# Side-chain changes in a nanobody against a DUF4183 protein

The target is a DUF4183 domain-containing protein from Bacillaceae, possibly just one domain of it: MENDKNKHVIHTKKVFDKRHVTTGIQIQVPVTVERKIADVETYQYNAIAAGEKRIYTSKDELTEYGSKGILSSEEYSYANLFVNGVLQPCVTYALEKDKLELKTEDVPLPGSPIIIQFITIYNNK

The starting binder is a nanobody of 124 residues: EVQLLESGGGEVQPGGSLRLSCAASGFPLSTYFDSWYRQAPGKQREWVSTIIPNGGTAYAESVKGRFTISRDNAKNTLYLQMSSLRAEDTAVYYCATGRFLDIGFRIYLDSTYWGQGTLVTVKP

The two are predicted to dock like this:
């Protein structure tokens, strides 16, 4: 005896759901940002080593017409120190407003250039 | 190529004056740290004075107030005006220029160019 008489019977399941919350569609849109060369300003503080000096200030800056001195950390993006043309590791000195402190065991020989490059990088427009 | 030629040395009495010149060719002095050094007989070469691109000057303590460094960019010539000369100023004087240009974050070491020297003799 065939048992498939009720092939077309549709069973309805009652869903007792007090709340259905459908989350919104999240769309990730790839964004391509064109690389643009930023506006960069450089300022160079120049001094010459003399004697057993470890502390340099804006008064030590060599200039004919005045200067910006030694900038505070808010006035530049980063700085490089060169002593006699050699870039110095950051741990060998400290910079703050109007003060450079050399922390190396020996001081530079007299006549050695002391150069701080202050680099300011502006956000692109 | 690059040449530095000193002149203006000679004999002078104590208290006298001399002006040394250093003519440069092959490069502009105005973009370099330009210096005078001196070497007395039996002594190490010592720094005397430096002028930098923006015109700032520095002097060794032993010559401060007596010597004046200057540069004429149109003539590409470095000068040292010496006055109130003393016997201990007797030396061969050299001009030198270093490569401390703003060339990125690396400055060449030992790329200093030197002149031949000019003798200054201050009579005792």
């Amino acid at each position: 005896m065939e048992n498939d008489k009720n092939k077309h019977v549709i069973h309805t399941k009652k869903v007792f759901d007090k709340r259905h919350v459908t989350t919104g569609i999240q769309i990730q849109v790839p964004v391509t940002v064109e690389r643009k060369i930023a506006d960069v300003e450089t300022y160079q503080y120049n001094a010459i080593a003399a004697g057993e000096k470890r502390i340099y200030t804006s008064k030590d800056e060599l200039t004919e017409y005045g200067s910006k001195g030694i900038l505070s950390s808010e006035e530049y993006s980063y700085a490089n120190l060169f002593v006699n043309g050699v870039l110095q590791p950051c741990v060998t000195y400290a910079l703050e407003k109007d003060k450079l402190e050399l922390k190396t065991e020996d001081v530079p020989l007299p006549g050695s250039p002391i150069i701080i490059q202050f680099i300011t990088i502006y956000n692109n427009k | 190529e690059v040449q530095l030629l000193e002149s203006g040395g000679g004999e002078v009495q104590p208290g006298g004056s001399l002006r040394l010149s250093c003519a440069a060719s092959g490069f502009p002095l105005s973009t370099y740290f330009d210096s005078w050094y001196r070497q007395a007989p039996g002594k190490q070469r010592e720094w005397v004075s430096t002028i930098i691109p923006n015109g700032g000057t520095a002097y060794a303590e032993s010559v401060k107030g007596r010597f004046t460094i200057s540069r004429d960019n149109a003539k590409n010539t470095l000068y040292l005006q010496m006055s109130s000369l003393r016997a201990e100023d007797t030396a061969v004087y050299y001009c030198a220029t270093g490569r401390f240009l703003d060339i990125g974050f690396r400055i060449y070491l030992d790329s200093t160019y030197w002149g031949q020297g000019t003798l200054v003799t201050v009579k005792p």

The site is a surface of strands and adjoining loops. Target residues Ile48, Phe82, Pro113, Ile115 and Ile119 make it largely hydrophobic, while Asn46, Asn84 and Gln117 add polar groups. The nanobody meets it with its three variable loops, CDR1 to CDR3, and framework residue Trp47. Numbering is sequential along each chain, with no antibody scheme applied.

All structures and shifts in binding here are computed from predicted interfaces, and none is measured. Each candidate is compared with its parent, the best design up to that point.

## p.Asp102Asn

What does removing a charge from CDR3 do? With p.Asp102Asn, the candidate scores far below the parent. Binder Asp102 hydrogen-bonds to target Gln117, whereas the variant cannot be placed reliably. Asparagine can also form hydrogen bonds, so that contact alone does not explain the drop.

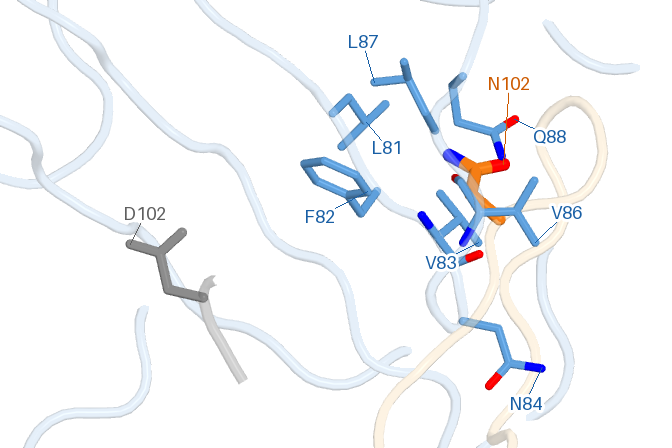
Binder p.Asp102Asn is overlaid on the parent's pose, with the old side chain gray, the new one orange and target residues, including Phe82 and Asn84, blue. The close-ups each come from a single predicted structure, whose polar contacts are dashed; a bond that most other predictions lack is treated as absent in the text.

## p.Arg106Ile

Can a branched hydrocarbon replace a CDR3 arginine? The p.Arg106Ile change is predicted to weaken binding sharply. Binder Arg106 only grazes target Phe82, and the variant's position is uncertain, so the contacts leave the cause open.

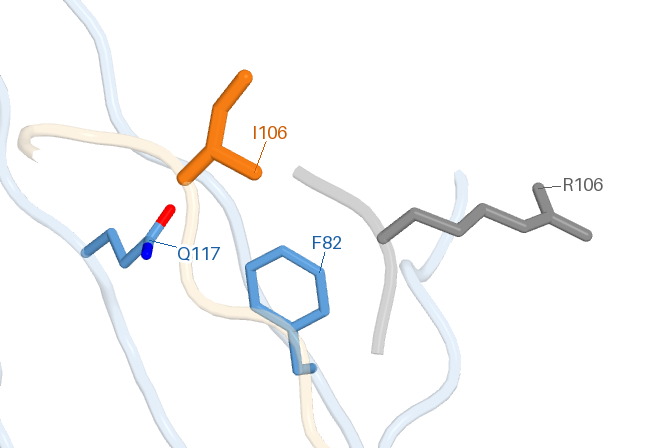
Binder p.Arg106Ile is laid onto the parent's pose with target Phe82 and Gln117.

## p.Gly104Met

How does CDR3 respond to a side chain at position 104? The modelled interaction gets much weaker with p.Gly104Met. Binder Gly104 brushes target Gln117, and no dependable complex emerges with methionine. The loop may need glycine's small size or backbone freedom.

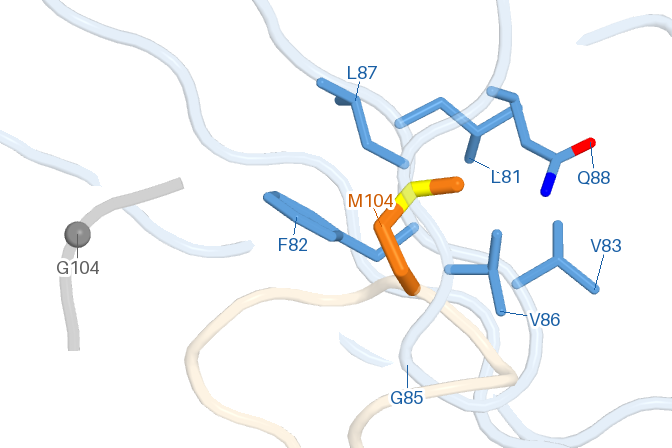
Binder p.Gly104Met appears in the parent's pose with target Phe82, Gly85 and Leu87.

## p.Gly56Trp

What if a CDR2 glycine becomes the largest residue? The p.Gly56Trp candidate ranks far lower. Binder Gly56 skims the target loop of Leu62, Thr63 and Glu64. Tryptophan might crowd that loop, though its placement is too uncertain to tell.

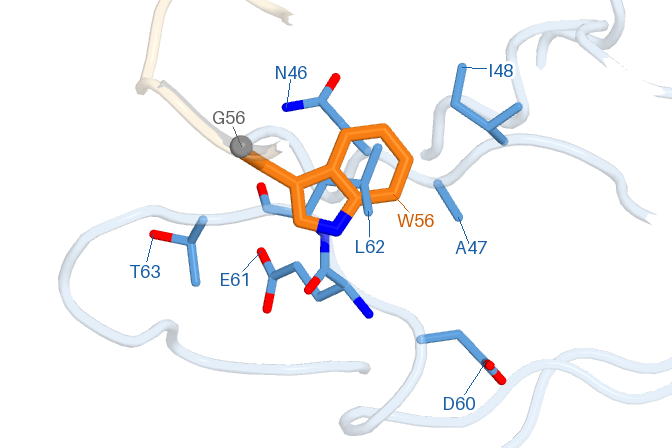
Binder p.Gly56Trp is superimposed on the parent's pose with target Ile48, Leu62 and Thr63.

## p.Phe33Ile/p.Gly56Pro/p.Phe105Tyr

What comes of changing all three loops together? In silico, p.Phe33Ile/p.Gly56Pro/p.Phe105Tyr underperforms by a wide margin. In the parent, binder Phe33 rests on target Asn46, Ile48, Pro113 and Ile115, binder Gly56 borders the target's Leu62 loop, and binder Phe105 meets target Ile119. The candidate loses a ring, stiffens a backbone and gains a hydroxyl. It has no trustworthy pose, and no single change can be blamed.

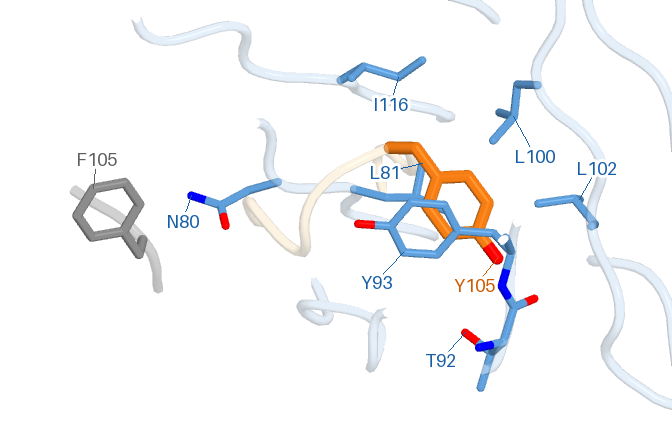
Binder p.Phe105Tyr is overlaid on the parent's pose with target Asn80, Leu81 and Ile116.

## p.Asn54Trp/p.Thr57Trp/p.Asp102His

How do rings fare in place of small polar side chains? The p.Asn54Trp/p.Thr57Trp/p.Asp102His candidate scores far below the parent. Binder Asn54 and Asp102 hydrogen-bond to the target's Leu62 backbone and Gln117, respectively, and binder Thr57 just reaches that leucine. The variant's docking is unresolved, and either added bulk or lost bonds could contribute.

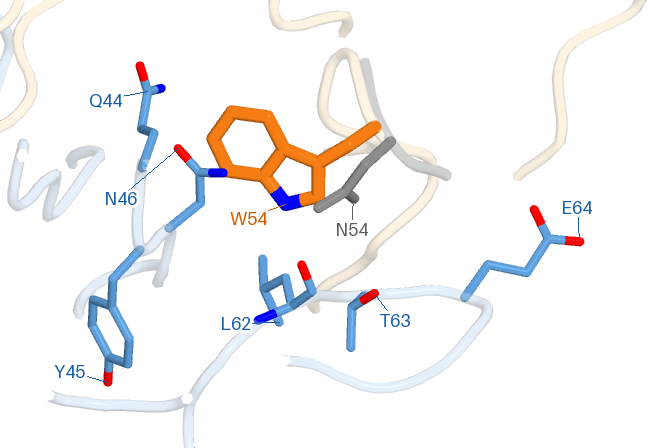
Binder p.Asn54Trp is set in the parent's pose with target Asn46, Leu62 and Glu64.

## p.Phe33Ala

What happens when CDR1's Phe33 is trimmed to a methyl group? The p.Phe33Ala change is predicted to weaken binding greatly. The binder's ring covers target Asn46, Ile48, Pro113 and Ile115, and without it no convincing arrangement is found. Alanine is probably too small to span this patch.

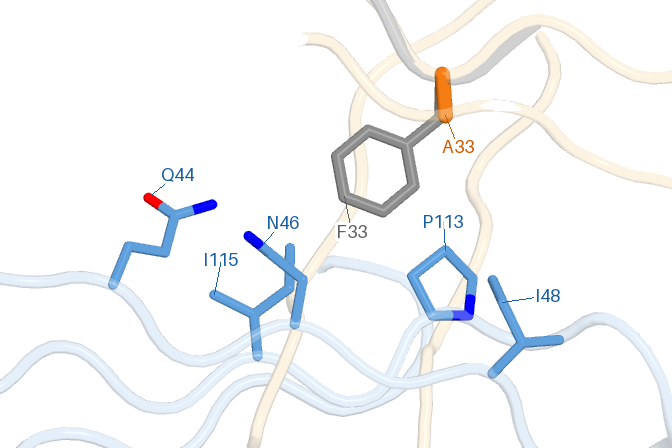
Binder p.Phe33Ala is laid onto the parent's pose with target Asn46, Ile48, Pro113 and Ile115.

## p.Asn54Glu/p.Phe100Tyr/p.Phe105Gln

Does a more polar face suit the site? With p.Asn54Glu/p.Phe100Tyr/p.Phe105Gln, the candidate ranks lower, so the starting design remains the parent. Binder Asn54 bonds to the target's Leu62 backbone, binder Phe100 lies against target Asn84, Gly85 and Pro113, and binder Phe105 covers target Ile119. Burying polar groups may be costly, but the new pose is uncertain and the changes cannot be separated.

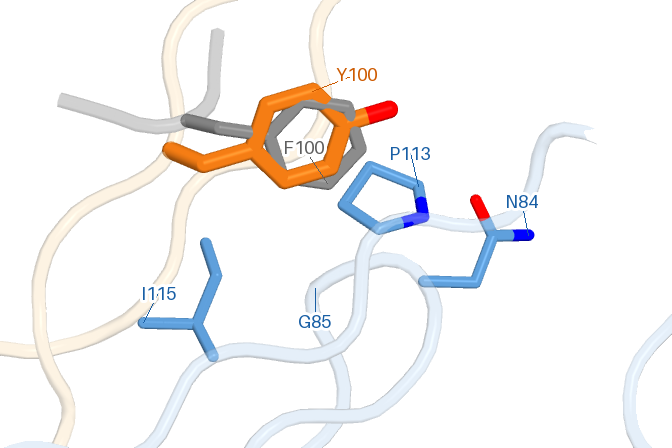
Binder p.Phe100Tyr appears in the parent's pose with target Asn84, Gly85, Pro113 and Ile115.

## p.Gly98Met/p.Arg106His/p.Tyr108Ile

What about changing CDR3 positions that have little contact with the target? The modelled interaction gets much stronger with p.Gly98Met/p.Arg106His/p.Tyr108Ile, and this candidate becomes the parent.

Binder Gly98 and Tyr108 have no consistent target partner. In their places, Met98 settles against target Pro113 and Ile108 brushes target Gly85. Binder His106 grazes target Phe82, as arginine does, and also target Leu87. Elsewhere, binder Phe105 gains contact with target Val40 and a backbone hydrogen bond to target Asn80, while binder Leu109 reaches target Asn84.

Methionine's flexible, nonpolar chain is a plausible match for a proline ring, and the wider gains suggest that the loop resettles. The credit belongs to the set, since no candidate isolates one of these changes.

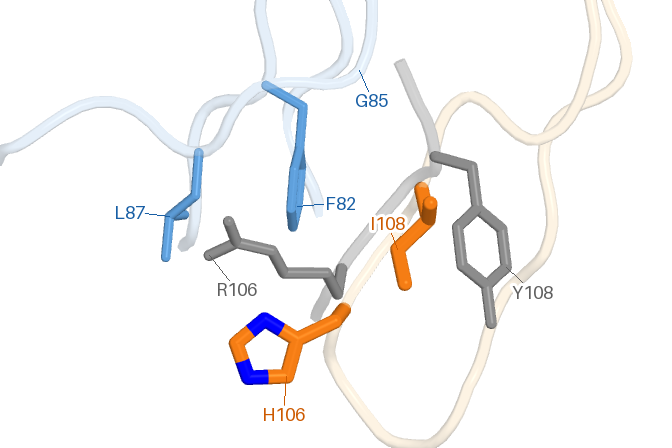
Binder p.Arg106His/p.Tyr108Ile is shown with target Phe82, Gly85 and Leu87.

## p.Asp102Asn

How does p.Asp102Asn fare in this parent? It ranks higher and is carried forward. Here binder Asp102 only skims target Gln117, and Asn102 has no lasting target contact. Binder Phe105 shifts its backbone hydrogen bond from target Asn80 to target Gln117 and also leans on that glutamine.

With aspartate's own hydrogen bond already gone, its charge may no longer be useful. The same change scores far below the starting design when made there, so its effect depends on the surrounding loop.

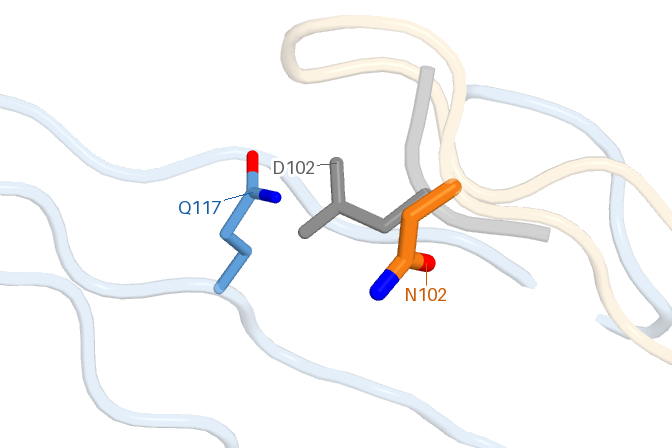
Binder p.Asp102Asn is shown with target Gln117.

## p.Phe33Trp

What does a larger ring do at position 33? The p.Phe33Trp change is predicted to strengthen binding and is kept. In this parent, binder Phe33 contacts target Ile48 and Pro113, while Trp33 extends to target Asn46 and Ile115 as well. The broader ring probably fills the patch better, even though binder Ala58 loses contact with target Leu62, and binder Phe100 with target Gly85.

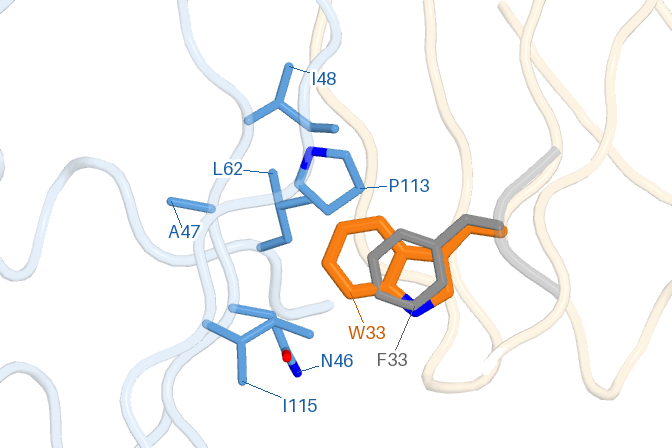
Binder p.Phe33Trp is drawn with target Asn46, Ile48, Pro113 and Ile115.

## p.Leu109His

Can histidine stand in for a CDR3 leucine? The p.Leu109His candidate underperforms in silico and is set aside. Binder Leu109 sits against target Asn84, whereas His109 makes only glancing contact with target Asn84 and Gly85. Binder Phe100 regains target Gly85 but loses target Ile115. Leucine's shape seems to matter more than offering the asparagine a polar partner.

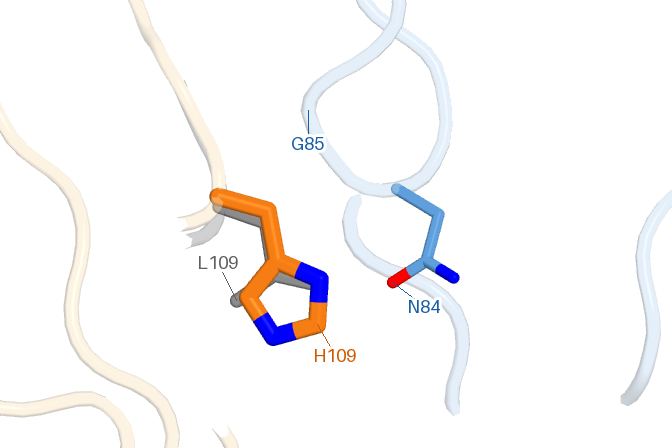
Binder p.Leu109His is shown with target Asn84 and Gly85.

## p.Trp33Ser

How does a small polar residue do at position 33? The modelled interaction gets far weaker with p.Trp33Ser, so tryptophan stays. Its rings span target Asn46, Ile48, Pro113 and Ile115, while the serine variant cannot be positioned with confidence. As with alanine, lost hydrophobic coverage is the likely cause.

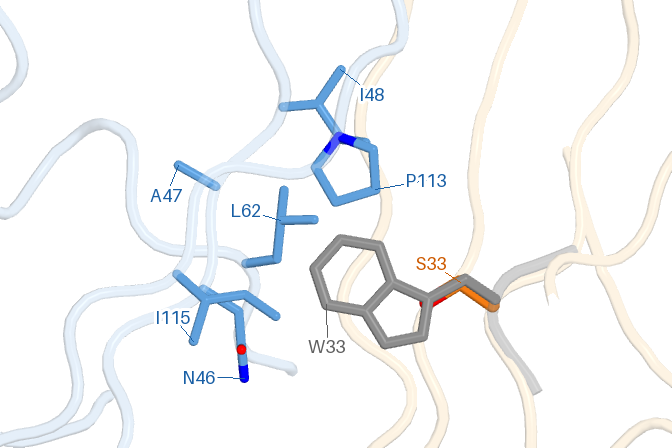
Binder p.Trp33Ser is overlaid on the parent's pose with target Asn46, Ile48, Pro113 and Ile115.

## p.Phe105Leu

Does position 105 need a ring? The p.Phe105Leu candidate scores about level with the parent and is not carried forward. Both binder residues contact target Ile119 and hydrogen-bond through their backbone to target Gln117. That bond requires no particular side chain, and leucine apparently supplies enough hydrophobic surface.

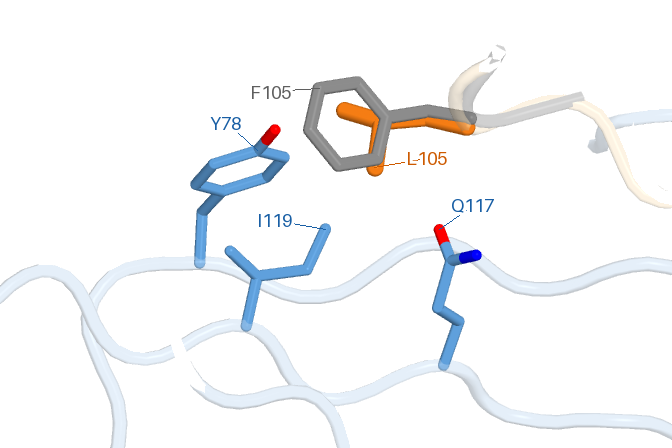
Binder p.Phe105Leu is drawn with target Tyr78, Gln117 and Ile119.

## p.Ile52His

What does a polar ring do at CDR2 position 52? With p.Ile52His, predicted binding is essentially unchanged, and the parent keeps isoleucine. Both residues lie against target Asn46 and Leu62, and histidine adds a hydrogen bond to that asparagine. Binder Trp33 also gains target Leu62, and binder Phe100 gains target Gly85. The cost of taking histidine out of water may offset these additions.

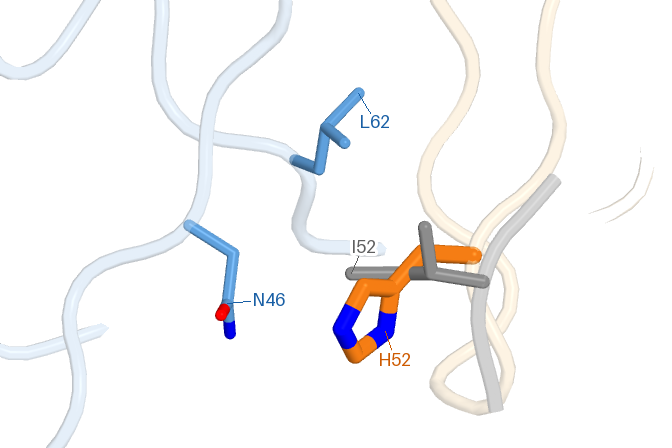
Binder p.Ile52His is shown with target Asn46 and Leu62.

## The resulting design

The best design carries p.Phe33Trp/p.Gly98Met/p.Asp102Asn/p.Arg106His/p.Tyr108Ile. It ranks far above the start, and its interface is predicted with confidence.

Its sequence is: EVQLLESGGGEVQPGGSLRLSCAASGFPLSTYWDSWYRQAPGKQREWVSTIIPNGGTAYAESVKGRFTISRDNAKNTLYLQMSSLRAEDTAVYYCATMRFLNIGFHIILDSTYWGQGTLVTVKP

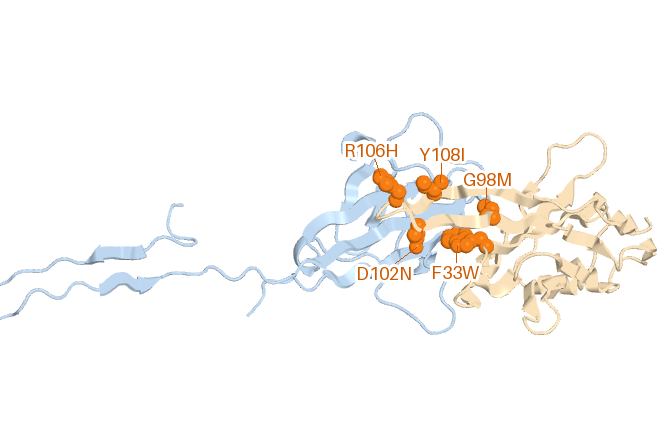
The whole complex shows the target in pale blue and the binder in pale orange, with side chains that differ from the start as orange spheres.

## What this target wants from a binder

The predictions favor broad hydrophobic coverage of target Ile48, Pro113 and Ile115. Binder position 33 does best with a large aromatic side chain, and tryptophan leads those tried. Binder Trp47, Thr50, Met98 and Phe100 share this patch.

Further along CDR3, the favored design uses nonpolar side chains. Phenylalanine or leucine at binder position 105 covers target Ile119 while its backbone bonds to target Gln117. Binder Ile107 meets target Phe82, Ile115 and Gln117, and binder Leu109 rests on target Asn84. In CDR2, position 52 accepts isoleucine or histidine, and binder Asn54 bonds to the target's Leu62 backbone.

The predictions disfavor small residues at binder position 33 and histidine at 109. In the starting design, they also disfavor isoleucine at 106 and bulky replacements for Gly56 or Gly104, although all three positions make only light contact. At binder position 102, they favor aspartate while it bonds to target Gln117, and asparagine in the altered CDR3 where that bond is absent.